Biochemist: The target is NuoE, a subunit of bacterial NADH-quinone oxidoreductase: MAQEAGRRFEKVIQILDGHHRDRTRLVPILQAVQEEYRFLPEEVMTLVATSLGISPAKVYGVATFYSHFALQPKGKYVIRVCDGTACHVKGSQDLVDALQAKLGLGGARKTTPDMMFTLETVSCLGACGLAPAMVVNEDVHGQVGPDQACEILEGIRQQEGM

The starting design is an 80-residue minibinder: PHHYNHLPKGLREVLLEFKRNFDEKARIFRKIGEKYGDPEIEKQIKILEKLKKEPLKFMKEKGIKSKKDFQDHIFDVLIN

Folding the sequences together gives this model.
Amino acid sequence: MAQEAGRRFEKVIQILDGHHRDRTRLVPILQAVQEEYRFLPEEVMTLVATSLGISPAKVYGVATFYSHFALQPKGKYVIRVCDGTACHVKGSQDLVDALQAKLGLGGARKTTPDMMFTLETVSCLGACGLAPAMVVNEDVHGQVGPDQACEILEGIRQQEGM
Amino acid sequence: PHHYNHLPKGLREVLLEFKRNFDEKARIFRKIGEKYGDPEIEKQIKILEKLKKEPLKFMKEKGIKSKKDFQDHIFDVLIN
């Protein structure tokens, strides 16, 4: 493995060693990994499994059923836009398109590389009367056009010193 | 949810969360088992499905009386 990739896993190795590579400490190990990476990357979970002598599938099982582990990369700010039929008629697709362009996201990529923003579409936000609606974590923004959505994102970026 | 009011609060909360999320989590776990070719995954899901379907009977049989007992049992099923 290249030294840059090895440096990526150095923290995981430190975590494993700090827990004496003890398989009964899998949950604390995964908690520490998630604190470091903000989610549980597949490659890291495989390394944990190999290091502890257990099947990667079993590590995934624990991560899936035990506690609040994040198996997909989620940004600090999770933006949700409704893509249900009623919301689509009211222009929610234009909102999604603008947010994708502003964040540099597209295709399968849902989270910005700096782990700041995640953009998701959902079938119902429970706020269809406010469509087009955008929810940032728990903050609801109703009747949001593309320009206003980008202003909201820029405000968040300035707050974060971006 | 009302059927579990006699349980300690912590146990009740983890049980309700487990039941609410079971189907989605089981679907993810099955996909992972297929990816890694792990034949024990379906057996483990079936054991956990019994807990979802008849939690009071299952917890009585396994001696689960606290949040910690519940979490320890989930861990044991998934690892062993």

How does it sit?

Structural biologist: All structures and binding effects here are computed predictions, not experimental measurements. Binder Phe18, Phe22, Phe29, Leu48, Ile74 and Leu78 surround target Phe65, while binder Lys25 hydrogen-bonds to the backbone of target Thr64. Binder Lys35 and Tyr36 engage target Glu42, and binder Glu40 pairs with target Lys58.

Biochemist: What does E17L+F22I+E40R+L48F do?

Structural biologist: It is predicted to bind far worse, with no reliable pose. Arg40 puts a positive charge where the binder paired with target Lys58, and two contacts with target Phe65 change too, so the cause isn't isolated.

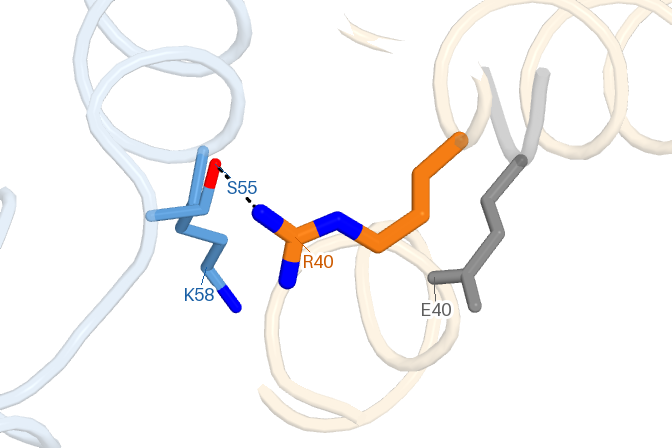
E40R near target Ser55 and Lys58, with the old side chain gray, the new one orange and target residues blue. Throughout, dashed lines are the polar contacts of just the one model drawn; the description keeps to bonds found in a majority of the models.

Biochemist: And K25N+E61K+F75H?

Structural biologist: Predicted binding is reduced, and the placement is uncertain. Binder Asn25 may be too short to reach target Thr64, and histidine is more polar than the phenylalanine that covered target Leu26, Val27 and Val62.

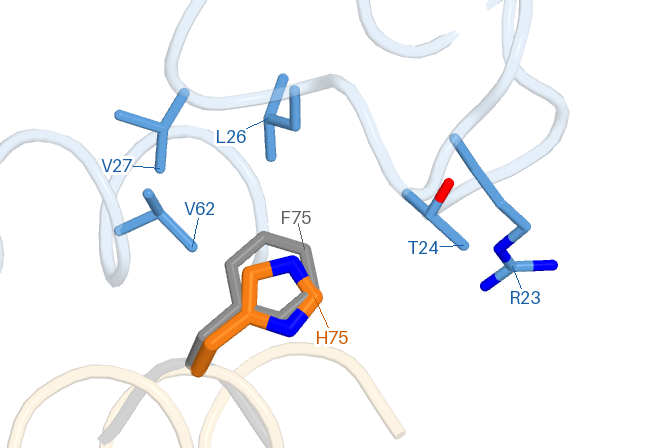
F75H overlaid on the earlier pose, near target Leu26, Val27 and Val62.

Biochemist: What about E17F+A26Y+Y36R+I79R?

Structural biologist: That is computed to be highly unfavorable, without a dependable pose. Arginines replace binder Tyr36, which lay against target Pro56, Ala57 and Tyr60, and binder Ile79, which touched target Val62. Charge may suit those largely nonpolar surfaces poorly.

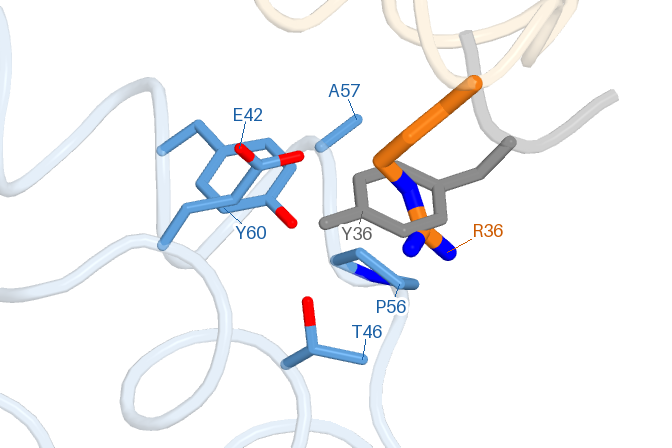
Y36R near target Glu42, Pro56 and Tyr60.

Biochemist: How does Q71V+L78V fare?

Structural biologist: It is predicted to weaken binding. No clear pose emerges, but valines may fall short of target Tyr66 and the Gly61, Val62 and Phe65 patch, which the longer side chains reached.

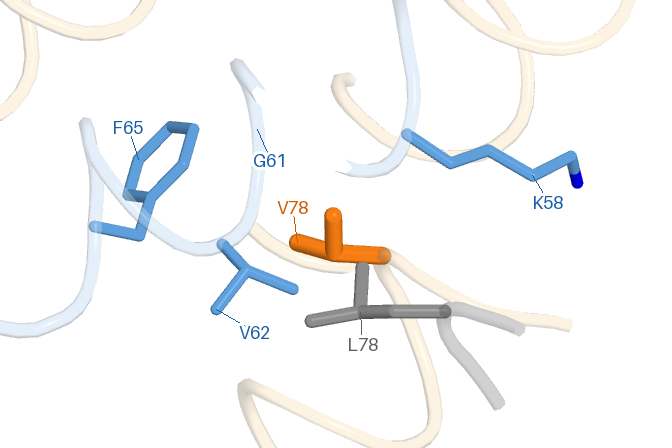
L78V beside target Gly61, Val62 and Phe65.

Biochemist: And K25M+I28L+E40R?

Structural biologist: Predicted binding is sharply reduced, leaving the new contacts unclear. Methionine cannot donate lysine's hydrogen bond to target Thr64, and binder Arg40 may again repel target Lys58.

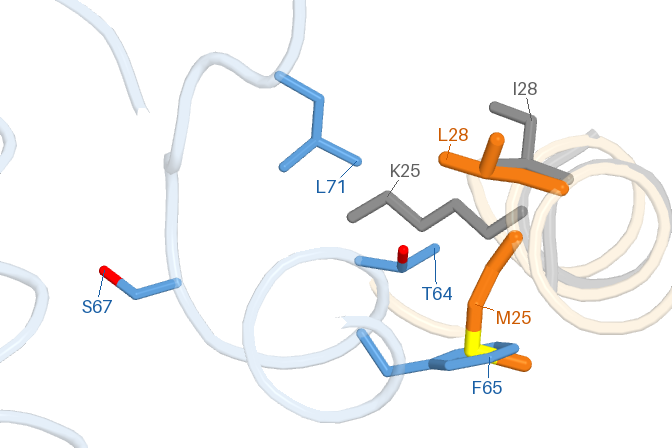
K25M+I28L overlaid on the earlier pose, near target Thr64 and Phe65.

Biochemist: What happens with I32K+L78F?

Structural biologist: This mutant is predicted to bind far better and becomes the running best. Binder Ile32 touched target Ala57 and Tyr60; lysine keeps Tyr60 and adds a salt bridge to target Glu42. Binder Phe78 meets target Gly61, Val62 and Phe65 as leucine did, perhaps filling the space over the glycine more fully. Elsewhere, binder Tyr36 gains a hydrogen bond to target Thr46, and binder Asp38 a salt bridge to target Lys58. Neither substitution can take sole credit.

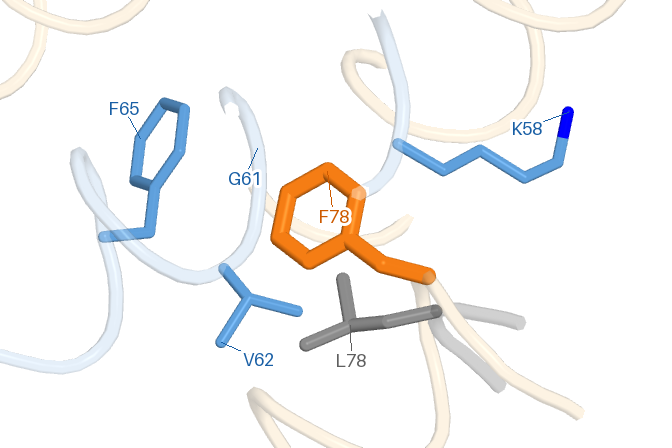
L78F beside target Gly61, Val62 and Phe65.

Biochemist: On that background, what about K25F+Y36V+K67R+F78W?

Structural biologist: It is predicted to diminish binding greatly, and no pose is trustworthy. The binder loses side chains that hydrogen-bonded to target Thr64, Glu42 and Thr46, and tryptophan may crowd target Gly61.

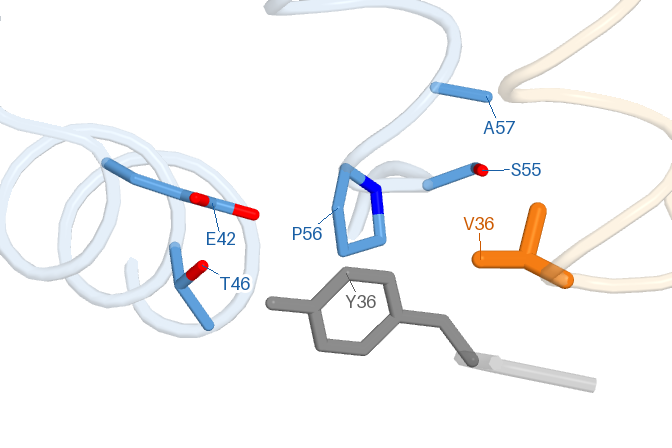
Y36V near target Glu42, Thr46 and Pro56.

Biochemist: And K25L+Y36I?

Structural biologist: The pair is predicted to bind far worse. Its placement is unresolved, but the same hydrogen-bonding groups are gone, suggesting that hydrophobic bulk cannot replace at least one of them.

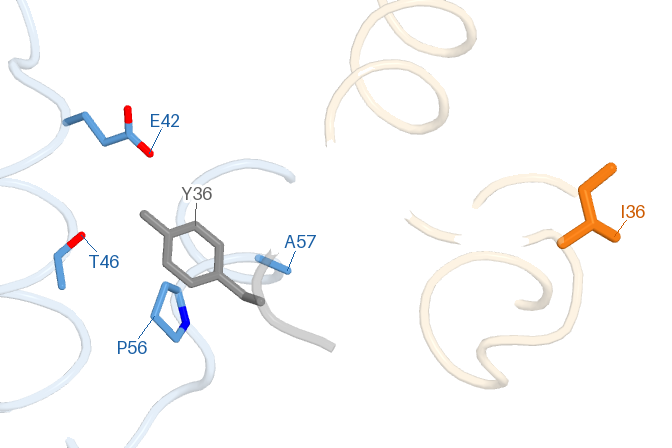
Y36I overlaid on the earlier pose, near target Glu42 and Thr46.

Biochemist: What does K32R+L48Y give?

Structural biologist: It is computed to be strongly unfavorable, with no convincing pose. Arginine could in principle still pair with target Glu42, and tyrosine might crowd target Phe65, but the contacts don't settle the cause.

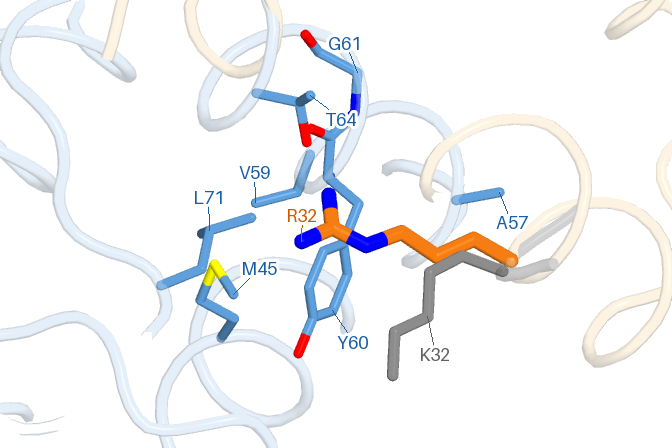
K32R overlaid on the earlier pose, near target Ala57 and Tyr60.

Biochemist: How about K25I+F78Y?

Structural biologist: Predicted binding is greatly reduced. Binder Ile25 only grazes target Thr64, without the hydrogen bond. Binder Tyr78 keeps the ring's contacts and hydrogen-bonds to the backbone of target Gly61, yet binder Phe22 and Phe29 come away from target Phe65. The new bond apparently cannot offset those losses.

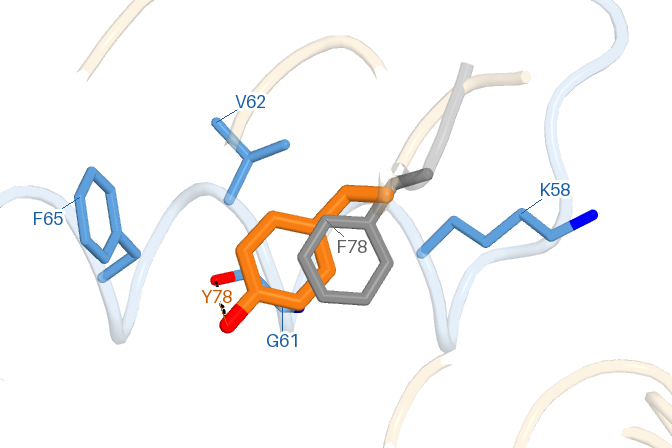
F78Y near target Gly61 and Phe65, with the old binder overlaid on the new pose.

Biochemist: And F29V+I41M+I74Y?

Structural biologist: Together they are predicted to strengthen binding, giving a new running best. Binder Val29 retains target Gly61 and Phe65 and adds Thr64. Binder Met41 rests against target Ala57 and Lys58, where isoleucine only brushed Ala57, and binder Tyr74 reaches target Tyr66 as well as Phe65. Binder Lys25 and Gln44 also gain hydrogen bonds to the target's Phe65 backbone and Lys58, respectively, suggesting a closer fit.

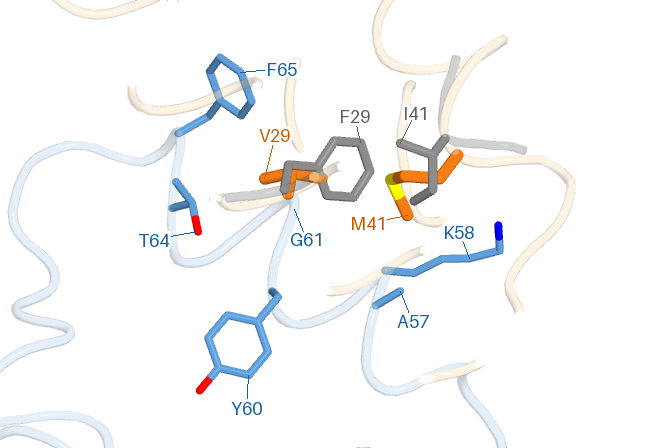
F29V+I41M near target Ala57, Lys58, Thr64 and Phe65.

Biochemist: From there, what does G33I+E40D+Q71M+F75T do?

Structural biologist: Predicted binding is essentially unchanged, so the running best stays. Binder Asp40 loses the salt bridge to target Lys58 and binder Thr75 only skims the surface, while binder Met71 keeps target Tyr66 and binder Ile79 gains target Arg23. The lost contacts may be dispensable or compensated.

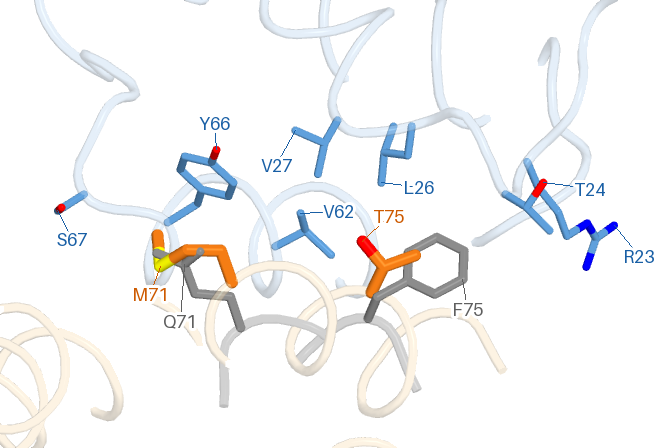
F75T+Q71M near target Thr24, Val62 and Tyr66.

Biochemist: And V29F+F78Y?

Structural biologist: This is predicted to weaken binding severely, with no settled pose. Both positions faced target Gly61 and Phe65, so a restored ring and an added hydroxyl may overfill that space.

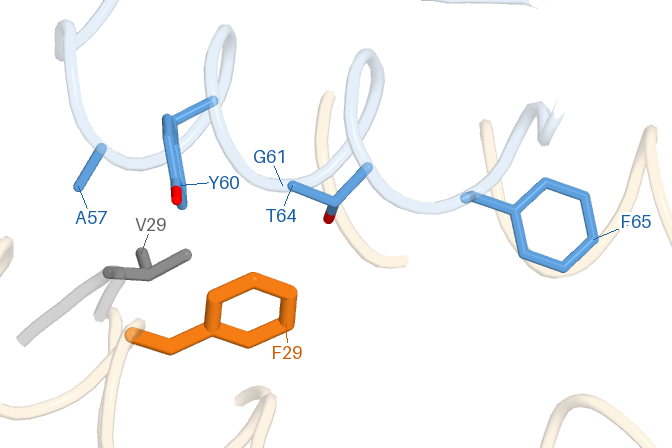
V29F near target Gly61, Thr64 and Phe65.

Biochemist: What about F22M+M41E+F78Y?

Structural biologist: It is predicted to bind much worse and cannot be placed reliably. The binder loses a ring beside target Phe65 and puts charge where methionine covered target Ala57. Every Tyr78 mutant fares badly, though none isolates that substitution.

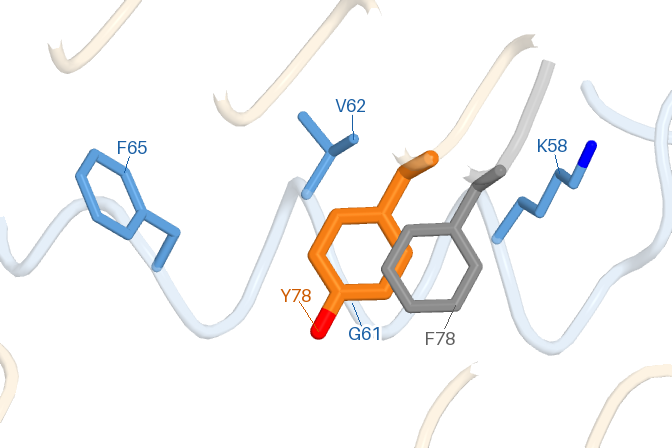
F78Y beside target Gly61, Val62 and Phe65.

Biochemist: And E17R+G33L?

Structural biologist: That is computed to be very unfavorable, and the pose is uncertain. Binder Glu17 touched target Ser67, and binder Gly33 grazed target Ala57. Isoleucine was tolerated at position 33 in another combination, so bulk alone is a doubtful explanation.

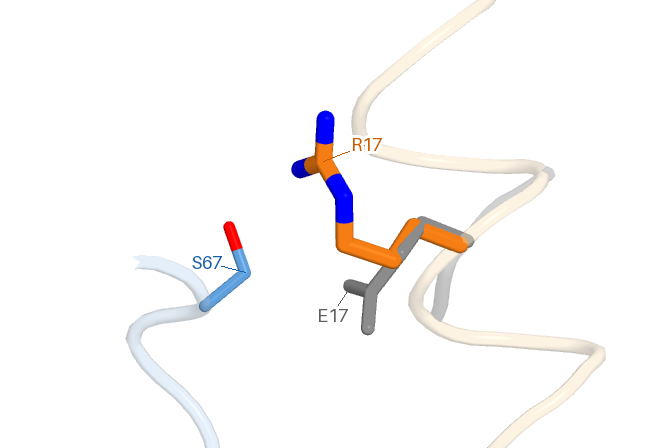
E17R overlaid on the earlier pose, near target Ser67.

Biochemist: How does K32Y+M41I+Q44K+Y74I fare?

Structural biologist: It is predicted to boost binding and becomes the running best. Binder Tyr32 gives up the salt bridge to target Glu42 but still covers target Ala57 and Tyr60, which may suit a ring. Both isoleucines keep their predecessors' contacts, and binder Lys44 leans on target Lys58 without glutamine's hydrogen bond. With polar bonds lost, the contacts don't fully explain the gain.

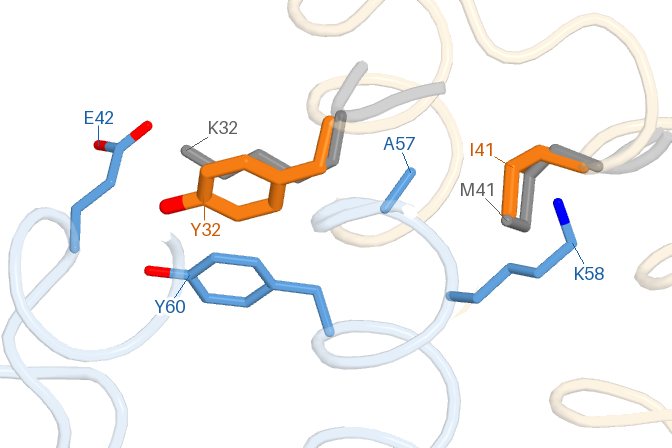
K32Y+M41I near target Glu42, Ala57, Lys58 and Tyr60.

Biochemist: What does adding H3E+G10D+V14Y+M59L do?

Structural biologist: Predicted binding is about unchanged, so these aren't carried forward. None of these positions had a steady target contact before. Binder Tyr14 now hydrogen-bonds to the backbone of target Phe65 and Tyr66, without evident net benefit.

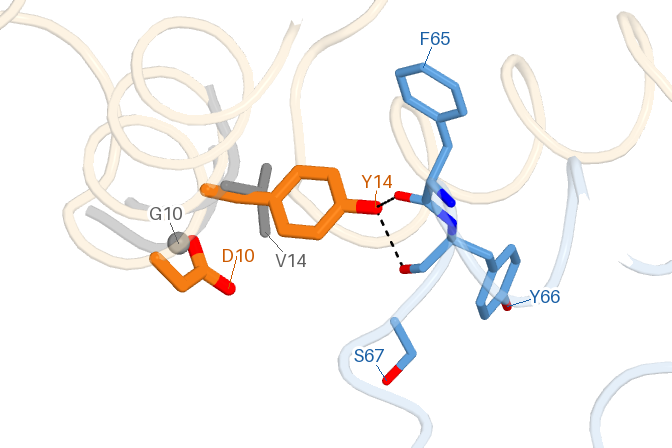
V14Y+G10D with target Phe65, Tyr66 and Ser67.

Biochemist: And Y32V+K35Y+K44V?

Structural biologist: The mutant is predicted to diminish binding sharply. Both valines still touch the target, but binder Tyr35 loses the salt bridge to target Glu42. The pose shifts, parting binder Phe22 and Lys25 from target Phe65, which may outweigh new contacts elsewhere.

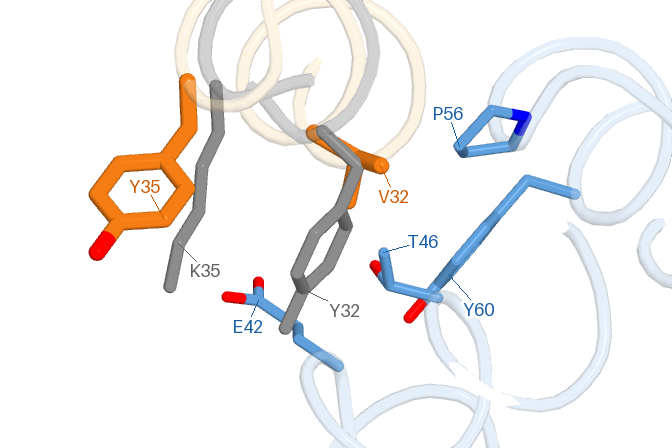
Y32V+K35Y near target Glu42, Pro56 and Tyr60, with the old binder overlaid on the new pose.

Biochemist: Which design comes out best overall?

Structural biologist: The one carrying F29V+I32Y+Q44K+L78F relative to the start. It has a confidently modelled interface and is predicted to bind far better than the starting design: PHHYNHLPKGLREVLLEFKRNFDEKARIVRKYGEKYGDPEIEKKIKILEKLKKEPLKFMKEKGIKSKKDFQDHIFDVFIN

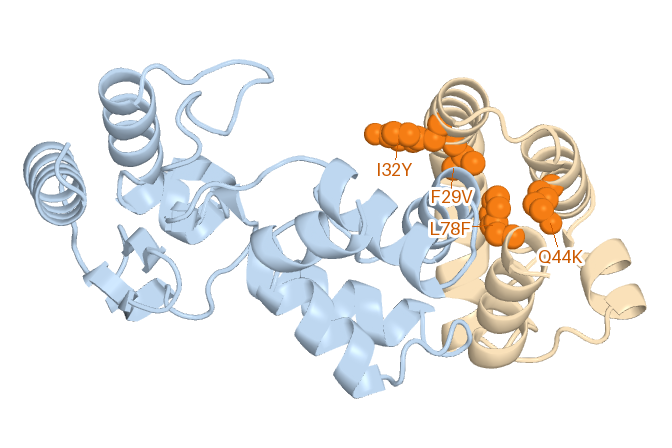
The final complex, with the target pale blue, the binder pale orange and side chains that differ from the start as orange spheres.

Biochemist: So what does this target want from a binder?

Structural biologist: The predictions favor a hydrophobic cradle around target Phe65, built from binder Phe18, Phe22, Leu48 and Ile74, with compact Val29 and aromatic Phe78 also covering target Gly61. They favor binder Lys25 bonding to the target's Thr64 backbone, binder Lys35 and Tyr36 engaging target Glu42, tyrosine or lysine at binder position 32 against target Tyr60, and acidic residues at binder positions 38 and 40 near target Lys58.

They argue against hydrophobic replacements for binder Lys25, aliphatic ones for Tyr36, arginine at 40, and tyrosine or tryptophan at 78. Because the substitutions all come in groups, each of these preferences remains an inference.